# Mutations in a nanobody designed against an ArsR-type helix-turn-helix protein

The target was an HTH arsR-type domain-containing protein from a Candidatus Lokiarchaeota archaeon.

Target sequence: MNHKEEEYNVEDLLGSRARVKILKVLAYEGELNISSIIKKANLNHKNALKHLQFLKKVNLVQQKNFGRIKIFRYKKENVKAKSFKHFLEIWENL

Starting nanobody, numbered sequentially like the target: QVQLQESGGGLVQAGGSLRLSCTTSGLILSRYYASWFRQAPGEEREFVGAIVWSTGEADYADSVKGRFTISRDNAKNTFYLQMNSLKTEDTAVYYCAAVSRERFWSDDPDFYWGQGTQVTVSS

Predicted structure:
Amino acid sequence: MNHKEEEYNVEDLLGSRARVKILKVLAYEGELNISSIIKKANLNHKNALKHLQFLKKVNLVQQKNFGRIKIFRYKKENVKAKSFKHFLEIWENL
Amino acid sequence: QVQLQESGGGLVQAGGSLRLSCTTSGLILSRYYASWFRQAPGEEREFVGAIVWSTGEADYADSVKGRFTISRDNAKNTFYLQMNSLKTEDTAVYYCAAVSRERFWSDDPDFYWGQGTQVTVSS
């Protein structure tokens, strides 16, 4: 609240196939380290990290380090993240 | 009550090996992130390695990569640091640490720490 989250349109969020893959993987798994995200989303490290940093800036994903292991958590308490997971459940988990 | 206790430290010649154990009680290892740290005299505590048990992903400090390995034995509620090709600069007090996965994501995660075990590598 002290500083606004970075504003974005839904097409900015979902306009990259790579980013949508990362969102889906994290929405289903809840939390994953960077190596697991890369493997499950079939992306390279640089590309995955770029999209994960965007997702952090827009408050959909949280990152913490355990040693030098980067671990990312889907922020299911965020209303937009919760809604996106609900959308996935309806659309893809029939 | 969660408790961690290191063992297996001692004196070893350079080039030798040691295996440290961290025996845990009051926790379920698969629900915890585990790590090893060390502290040489006059220095700050330094990261040695960490593992995420659910994925098997491990990370190690550059100074120990290829020589140290973290593993566990769930039946004994114990995790290990296998140290090979030891060097004099590996001399330090070694600490095991753990944090629950839920606590890790809190605003102020408290790690559980062991008391430390001395490793001395002579040339």

Every structure and every gain, loss or unchanged result described here was computed, not measured.

1. The mutant T55G/S106F ranked far worse than the starting nanobody, which remained the parent. In the parent, T55 in CDR2 only grazed target N33 and S36, while the backbone of S106 in CDR3 hydrogen-bonded to target K64. The mutant could not be placed reliably on the target. Phenylalanine retains the backbone groups of serine, so any harm at 106 probably came from its bulk, although glycine may also have loosened CDR2.

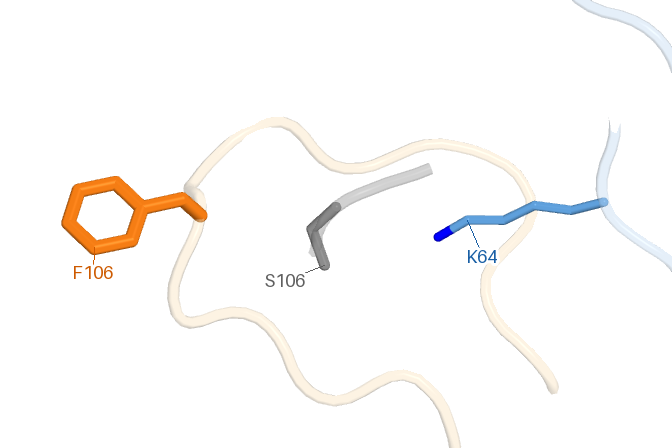
S106F near target K64, with the mutant superimposed on the parent's pose (old side chain gray, new side chain orange, target residues blue). These views use one predicted model apiece and draw its polar contacts as dashes; a bond that most other predictions lack is treated as absent in the text.

2. The CDR2 mutations T55D and A58T were predicted to strengthen binding. Where T55 had made only marginal contact, D55 hydrogen-bonded to target N33, S35 and S36. A carboxylate is a good acceptor for such a cluster of amide and hydroxyl donors. Nearby, binder S54 gained a hydrogen bond to target N33, and binder V52 came to rest against that same asparagine. T58, like the alanine before it, scarcely reached target I69. The contacts suggested aspartate as the main contributor, though it was not tested alone. This mutant became the parent.

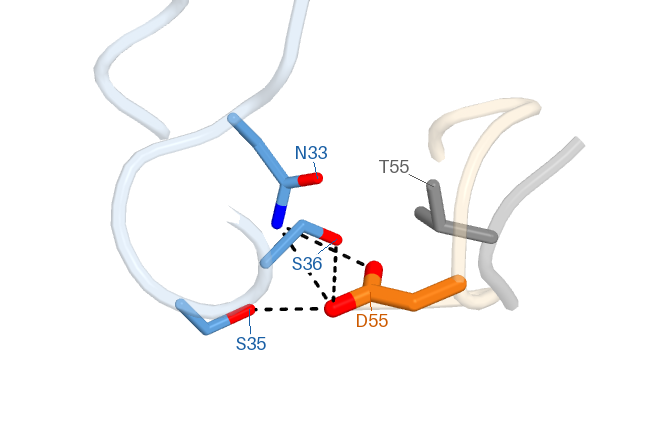
T55D with target N33, S35 and S36.

3. With V52I and R101P, predicted affinity was lower, and the parent was kept. The larger isoleucine in CDR2 still lay against target I69 but lost valine's contact with target N33, and the hydrogen bond from binder S54 to that residue also disappeared. In CDR3, R101 had formed a salt bridge with target E31. Proline, which is uncharged and restricts the backbone, hardly met the glutamate. Either set of losses could have accounted for the decline.

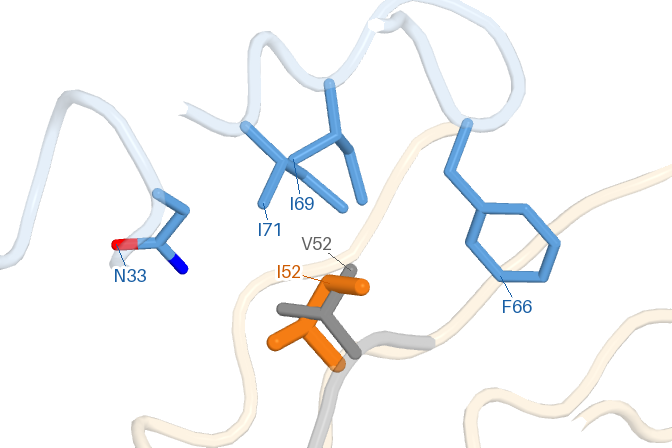
V52I among target N33, F66, I69 and I71.

4. W53K combined with W105H was predicted to destabilize the complex severely, and neither was retained. W53 in CDR2 had rested on target E31. W105 in CDR3 had hydrogen-bonded to the same glutamate while spreading over target Q62, Q63, K64, I71, F72 and R73. No dependable binding mode emerged for the mutant. Histidine can donate a hydrogen bond, but its small ring probably could not cover the strand surface that the indole had occupied, and a lysine near E31 evidently did not compensate.

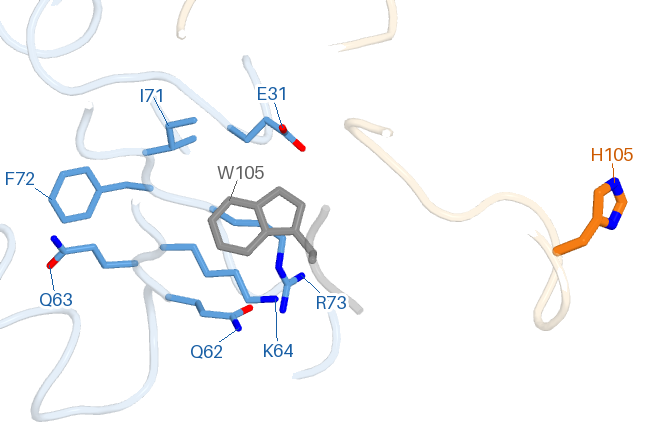
W105H superimposed on the parent's pose, with target E31, Q62, Q63, K64, I71, F72 and R73.

5. The pair Y33N and F104Y ranked far below the parent and was discarded. Binder Y33 in CDR1 had served two purposes, hydrogen-bonding to target E31 and laying its ring against target F66 and I71. F104 in CDR3 had contacted those same hydrophobic residues, along with target K64 and N65, and its backbone had hydrogen-bonded to K64. The mutant's position on the target was uncertain. Removing one ring and adding a hydroxyl to the other plausibly spoiled the cover over this nonpolar patch.

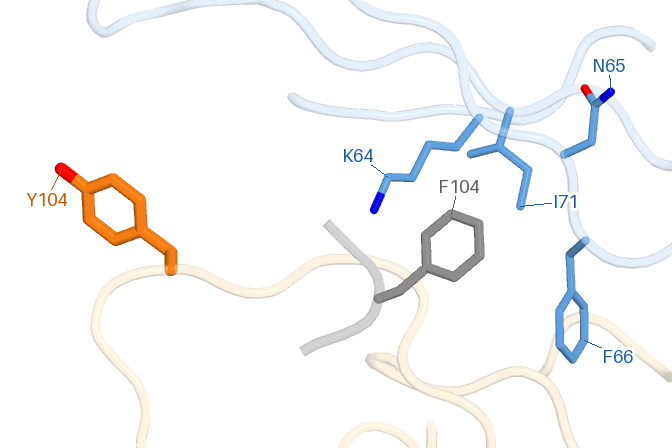
F104Y superimposed on the parent's pose, beside target K64, N65, F66 and I71.

6. Introducing E57G and T58I into CDR2 was predicted to weaken binding, so the parent stood. E57 had hydrogen-bonded to target N33 and S35 and leaned on target I69, whereas glycine merely brushed N33. I58 made no persistent contact in place of threonine's faint one with I69. The losses extended along the loop: binder V52 parted from target N33 and I69, and binder S54 no longer bonded to N33. This suggested that the glutamate helped to seat its neighbors as well as supplying an acceptor.

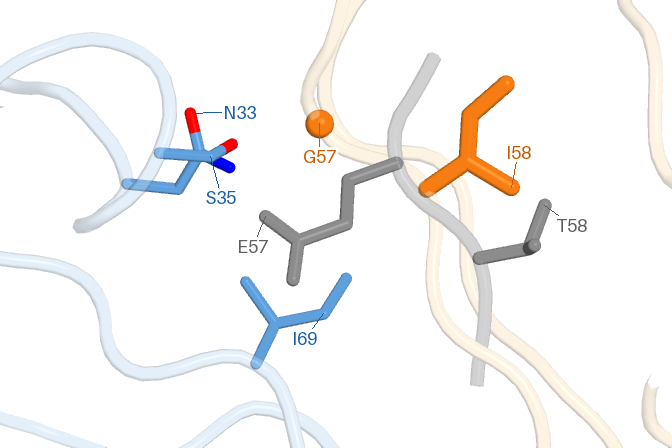
E57G and T58I with target N33, S35 and I69.

7. The mutant I51W/T58L ranked worse and was not carried forward. Both CDR2 positions stayed peripheral, with residue 51 just reaching target F66 and residue 58 just reaching target I69, before and after mutation. The extra hydrophobic bulk thus bought no new interface, while binder D55 lost its hydrogen bond to target N33. A small displacement of the loop was a possible cause.

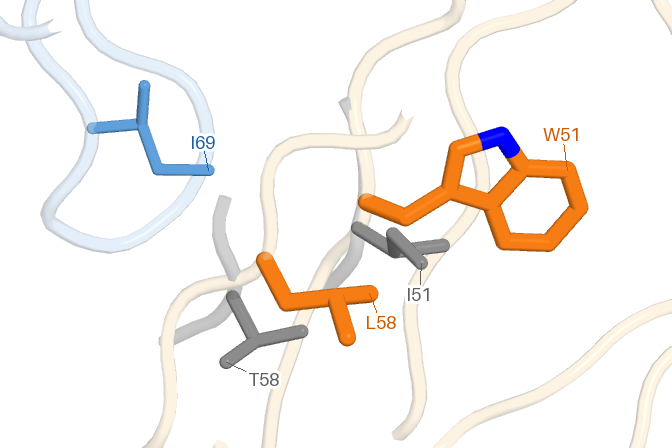
T58L and I51W, shown with target I69.

8. Y33I together with W53L lowered predicted affinity, leaving the parent in place. Isoleucine kept contact with target F66 but gave up tyrosine's contact with I71 and its hydrogen bond to E31. L53 did not maintain the tryptophan's contact with E31 either. The surroundings rearranged: binder Y32 moved against target E31 and I71, and binder E57 against target N33. However, binder F47 left target G67, and binder V52 and S54 lost their hold on target N33. The new contacts apparently did not make up for the two aromatic side chains.

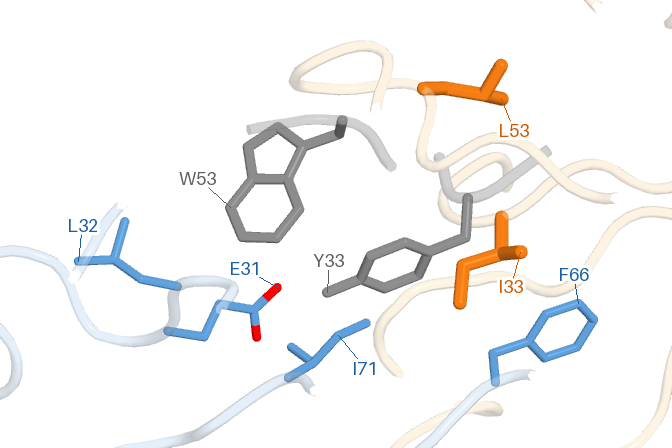
Y33I and W53L with target E31, L32, F66 and I71.

9. For I51L with F104L, predicted affinity fell sharply, and the parent was retained. The mutant had no well-defined orientation on the target. I51 had been at the very edge of target F66, whereas F104 had been fitted against target K64, N65, F66 and I71. Leucine preserved hydrophobicity but not the flat aromatic face, which may have been what this site required. An indirect effect of L51 on CDR2 could not be excluded.

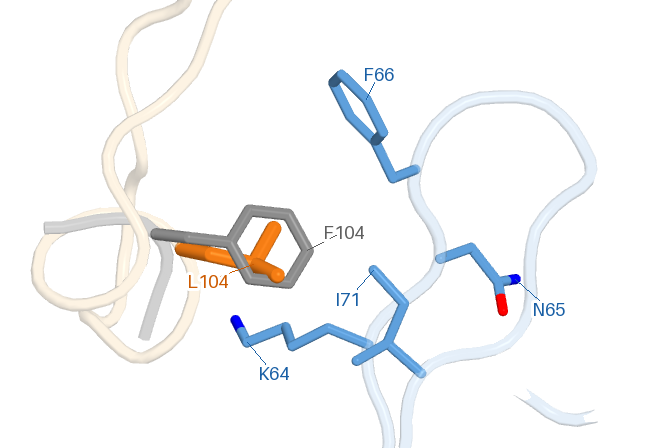
F104L with target K64, N65, F66 and I71.

10. Y33F and I51M were predicted to weaken binding greatly and were both dropped. Binder F33 still covered target F66 and I71, but without a hydroxyl it could not hydrogen-bond to target E31. M51 lacked even the slight contact that isoleucine had made with F66. The polar network of CDR2 also thinned, as binder S54 lost its bond to target N33, and binder D55 its bonds to target N33 and S36. Preserving the hydrophobic contacts of the ring was therefore not enough.

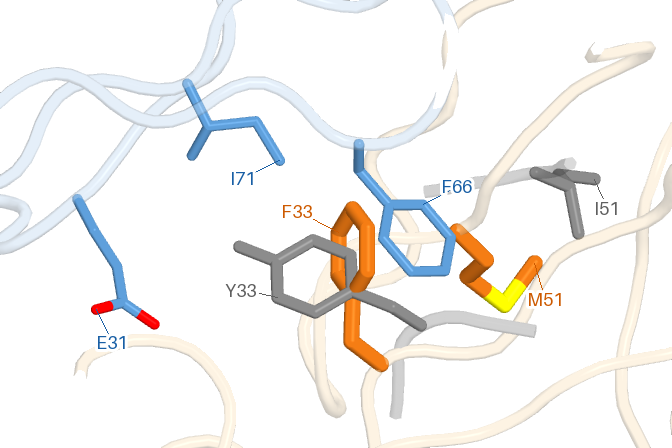
Y33F and I51M with target E31, F66 and I71.

11. Y33F, now paired with I51F, ranked worse than the parent, which again stayed. The ring at binder position 33 kept target F66 and I71 and lost the bond to E31, while F51 remained marginal to F66. Binder S54 and D55 both lost hydrogen bonds to target N33, and binder E57 drew away from target I69. This mutant differed from the previous one only at 51, so phenylalanine was the less costly residue there in this background. A position could thus matter with almost no target contact, perhaps by supporting the loop.

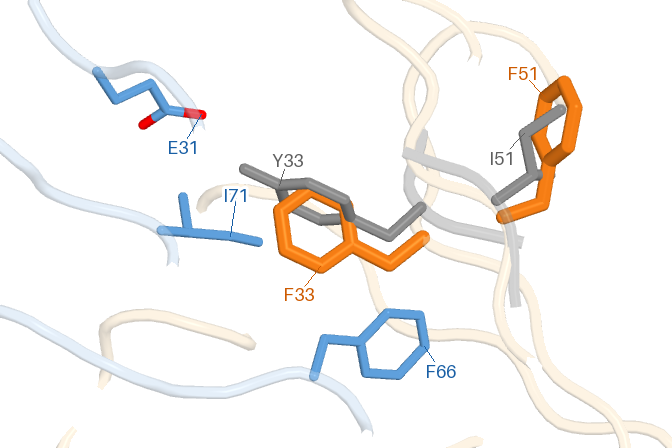
Y33F and I51F with target E31, F66 and I71.

12. The combination of T58R and F104D ranked far worse, and the parent was unchanged. T58 had contributed only a glancing contact with target I69, so the loss of F104 was the likelier cause. No trustworthy complex was obtained. Although target K64 offered a positive charge nearby, aspartate would have put a carboxylate against target F66 and I71, where shedding its water would be costly.

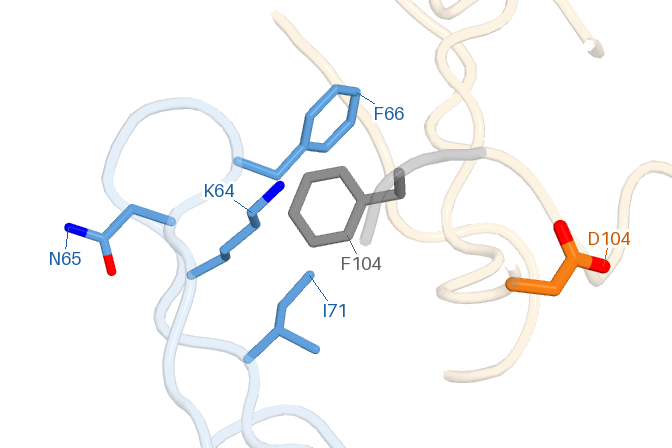
F104D superimposed on the parent's pose, near target K64, N65, F66 and I71.

13. D55E and F104Y each added only a little to a side chain, but together were predicted to destabilize the complex greatly. Both were rejected, and the mutant's placement remained unresolved. The extra methylene of glutamate may have carried the carboxylate past target N33, S35 and S36, to which D55 had bonded. F104Y had also been present in mutant 5, strengthening the suspicion that a hydroxyl fitted poorly in the site formed by target K64, N65, F66 and I71.

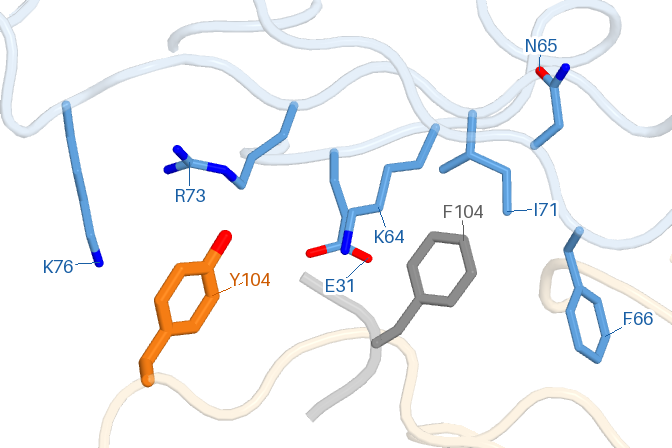
F104Y superimposed on the parent's pose, with target residues including K64, N65, F66 and I71.

14. Mutating the adjacent CDR3 residues, F104Y and W105Y, gave a much lower predicted affinity, so the parent was kept. Both positions remained aromatic, yet no convincing arrangement with the target was found. Tyrosine at 105 has less ring surface than tryptophan and places its donor differently, so it may have been unable both to bond to target E31 and to span Q62–K64 and I71–R73. Its own cost was unclear, because every mutant containing F104Y had fared this badly.

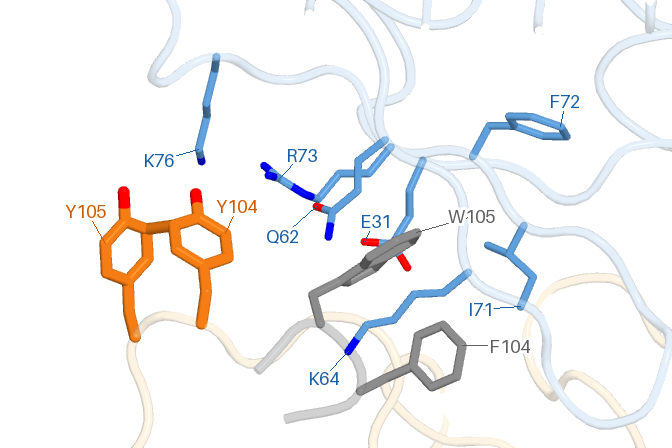
W105Y and F104Y superimposed on the parent's pose, with target E31, Q62, K64, I71, F72, R73 and K76.

15. The CDR2 mutant W53S/D55Q ranked worse and was set aside. Neither new residue kept a lasting contact with the target, so W53's contact with target E31 and D55's bonds to target N33, S35 and S36 were lost. Binder S54 also let go of target N33, and binder E57 of target N33 and S35. New nonpolar contacts, from binder F47 to target I69 and from binder V99 to target F66, did not offset this. The longer, neutral glutamine seemed a poor substitute for aspartate, although the loss of tryptophan may have contributed.

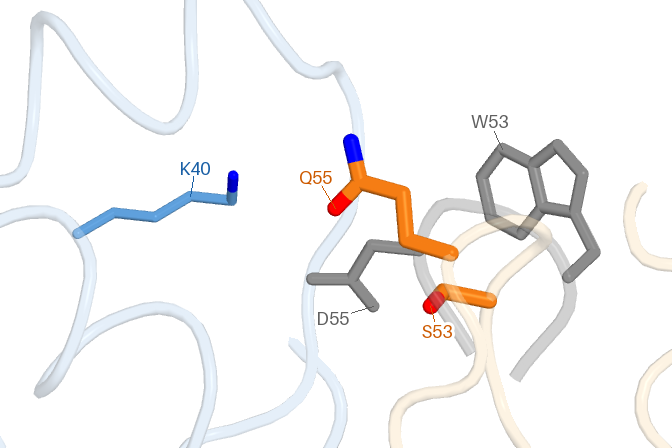
D55Q and W53S, with the parent superimposed on the mutant's pose and target K40 shown.

16. A34L in CDR1 and D107K in CDR3 were predicted to stabilize the complex. The contacts did not explain this: L34 only skirted target F66, as alanine had, and neither aspartate nor lysine at 107 engaged the target consistently. Better packing within the nanobody or altered electrostatics around CDR3 was conceivable, but the two mutations were not separated. This mutant became the parent.

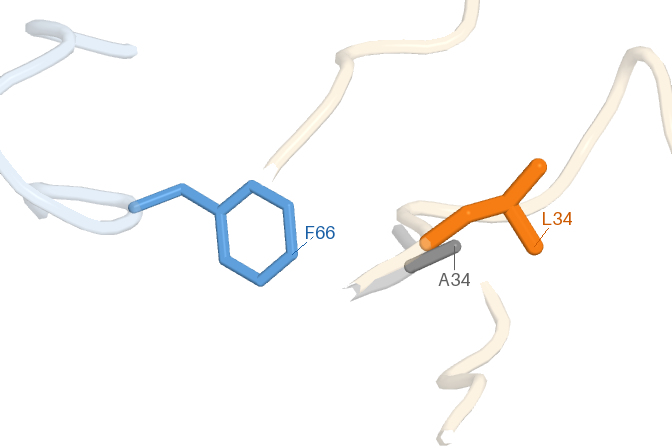
A34L beside target F66.

17. T58G with S106F ranked far worse than the new parent and was not adopted. T58 had lain at the margin of target I69, and the backbone of S106 had bonded to target K64. As with mutant 1, which shared S106F, the complex could not be modelled with confidence. The repetition suggested that a large ring at 106 disturbed CDR3, though both mutants also introduced a glycine into CDR2.

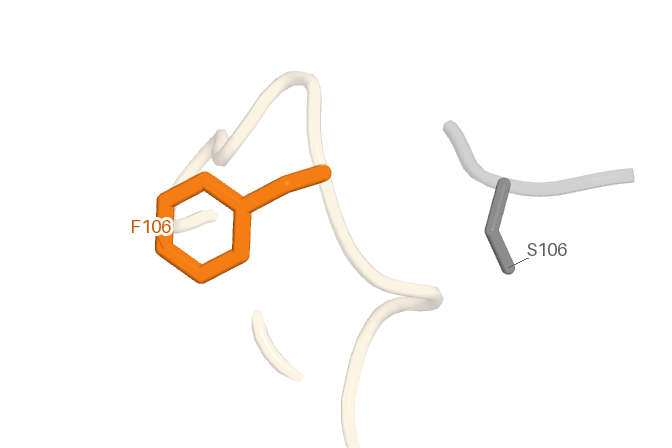
S106F superimposed on the parent's pose, with no target residue close enough to be drawn.

18. D59G and F111N were predicted to weaken binding severely, and the parent stayed. D59 in CDR2 had formed a salt bridge with target R68, hydrogen-bonded to its backbone and rested against R68 and I69. F111 in CDR3 had lain against target F66. The mutant lacked a credible binding mode, probably because it gave up both a charged anchor on the target loop and part of the nonpolar enclosure of F66.

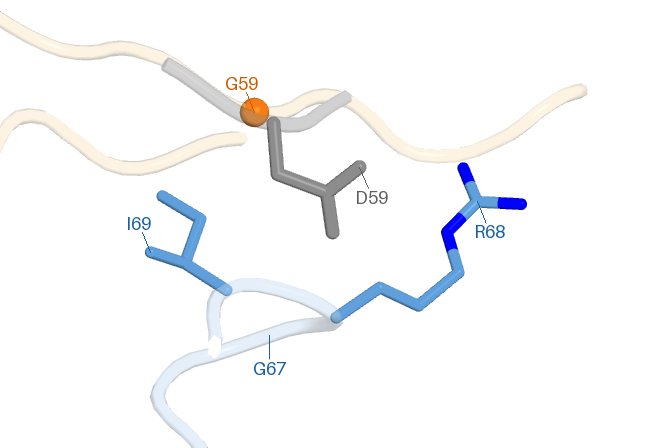
D59G superimposed on the parent's pose, next to target G67, R68 and I69.

The best design overall was mutant 16, which carried A34L, T55D, A58T and D107K. It ranked far better than the starting nanobody, and its interface was predicted with moderate confidence.

Final sequence: QVQLQESGGGLVQAGGSLRLSCTTSGLILSRYYLSWFRQAPGEEREFVGAIVWSDGETDYADSVKGRFTISRDNAKNTFYLQMNSLKTEDTAVYYCAAVSRERFWSKDPDFYWGQGTQVTVSS

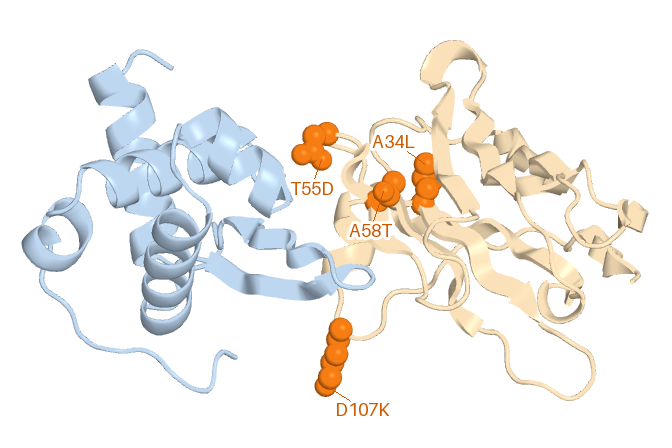
The final complex, with the target in pale blue, the nanobody in pale orange and the side chains that differ from the start as orange spheres.

The predictions favored a binder that enclosed target F66 and I71 with aromatic rings and met the surrounding polar groups precisely. At the center, they favored phenylalanine at binder 104 and 111, tryptophan at 105 to span the target strands, and a small residue at 106, with the backbones of 104 and 106 bonded to target K64. Target E31 was best served by hydrogen bonds from binder Y33 and W105, a salt bridge from R101 and contact with W53. Target N33, S35 and S36 called for a short carboxylate at binder 55, supported by V52, S54 and E57. Target R68 was matched by the acidic D59 and D62 of the binder.

Because mutations were made in pairs, most of these individual preferences remained inferences. On that basis, the predictions argued against replacing the interface aromatics even conservatively, lengthening or neutralizing D55, adding bulk at 106, putting glycine in place of E57 or D59, or changing I51, which appeared to matter despite its slight contact with the target.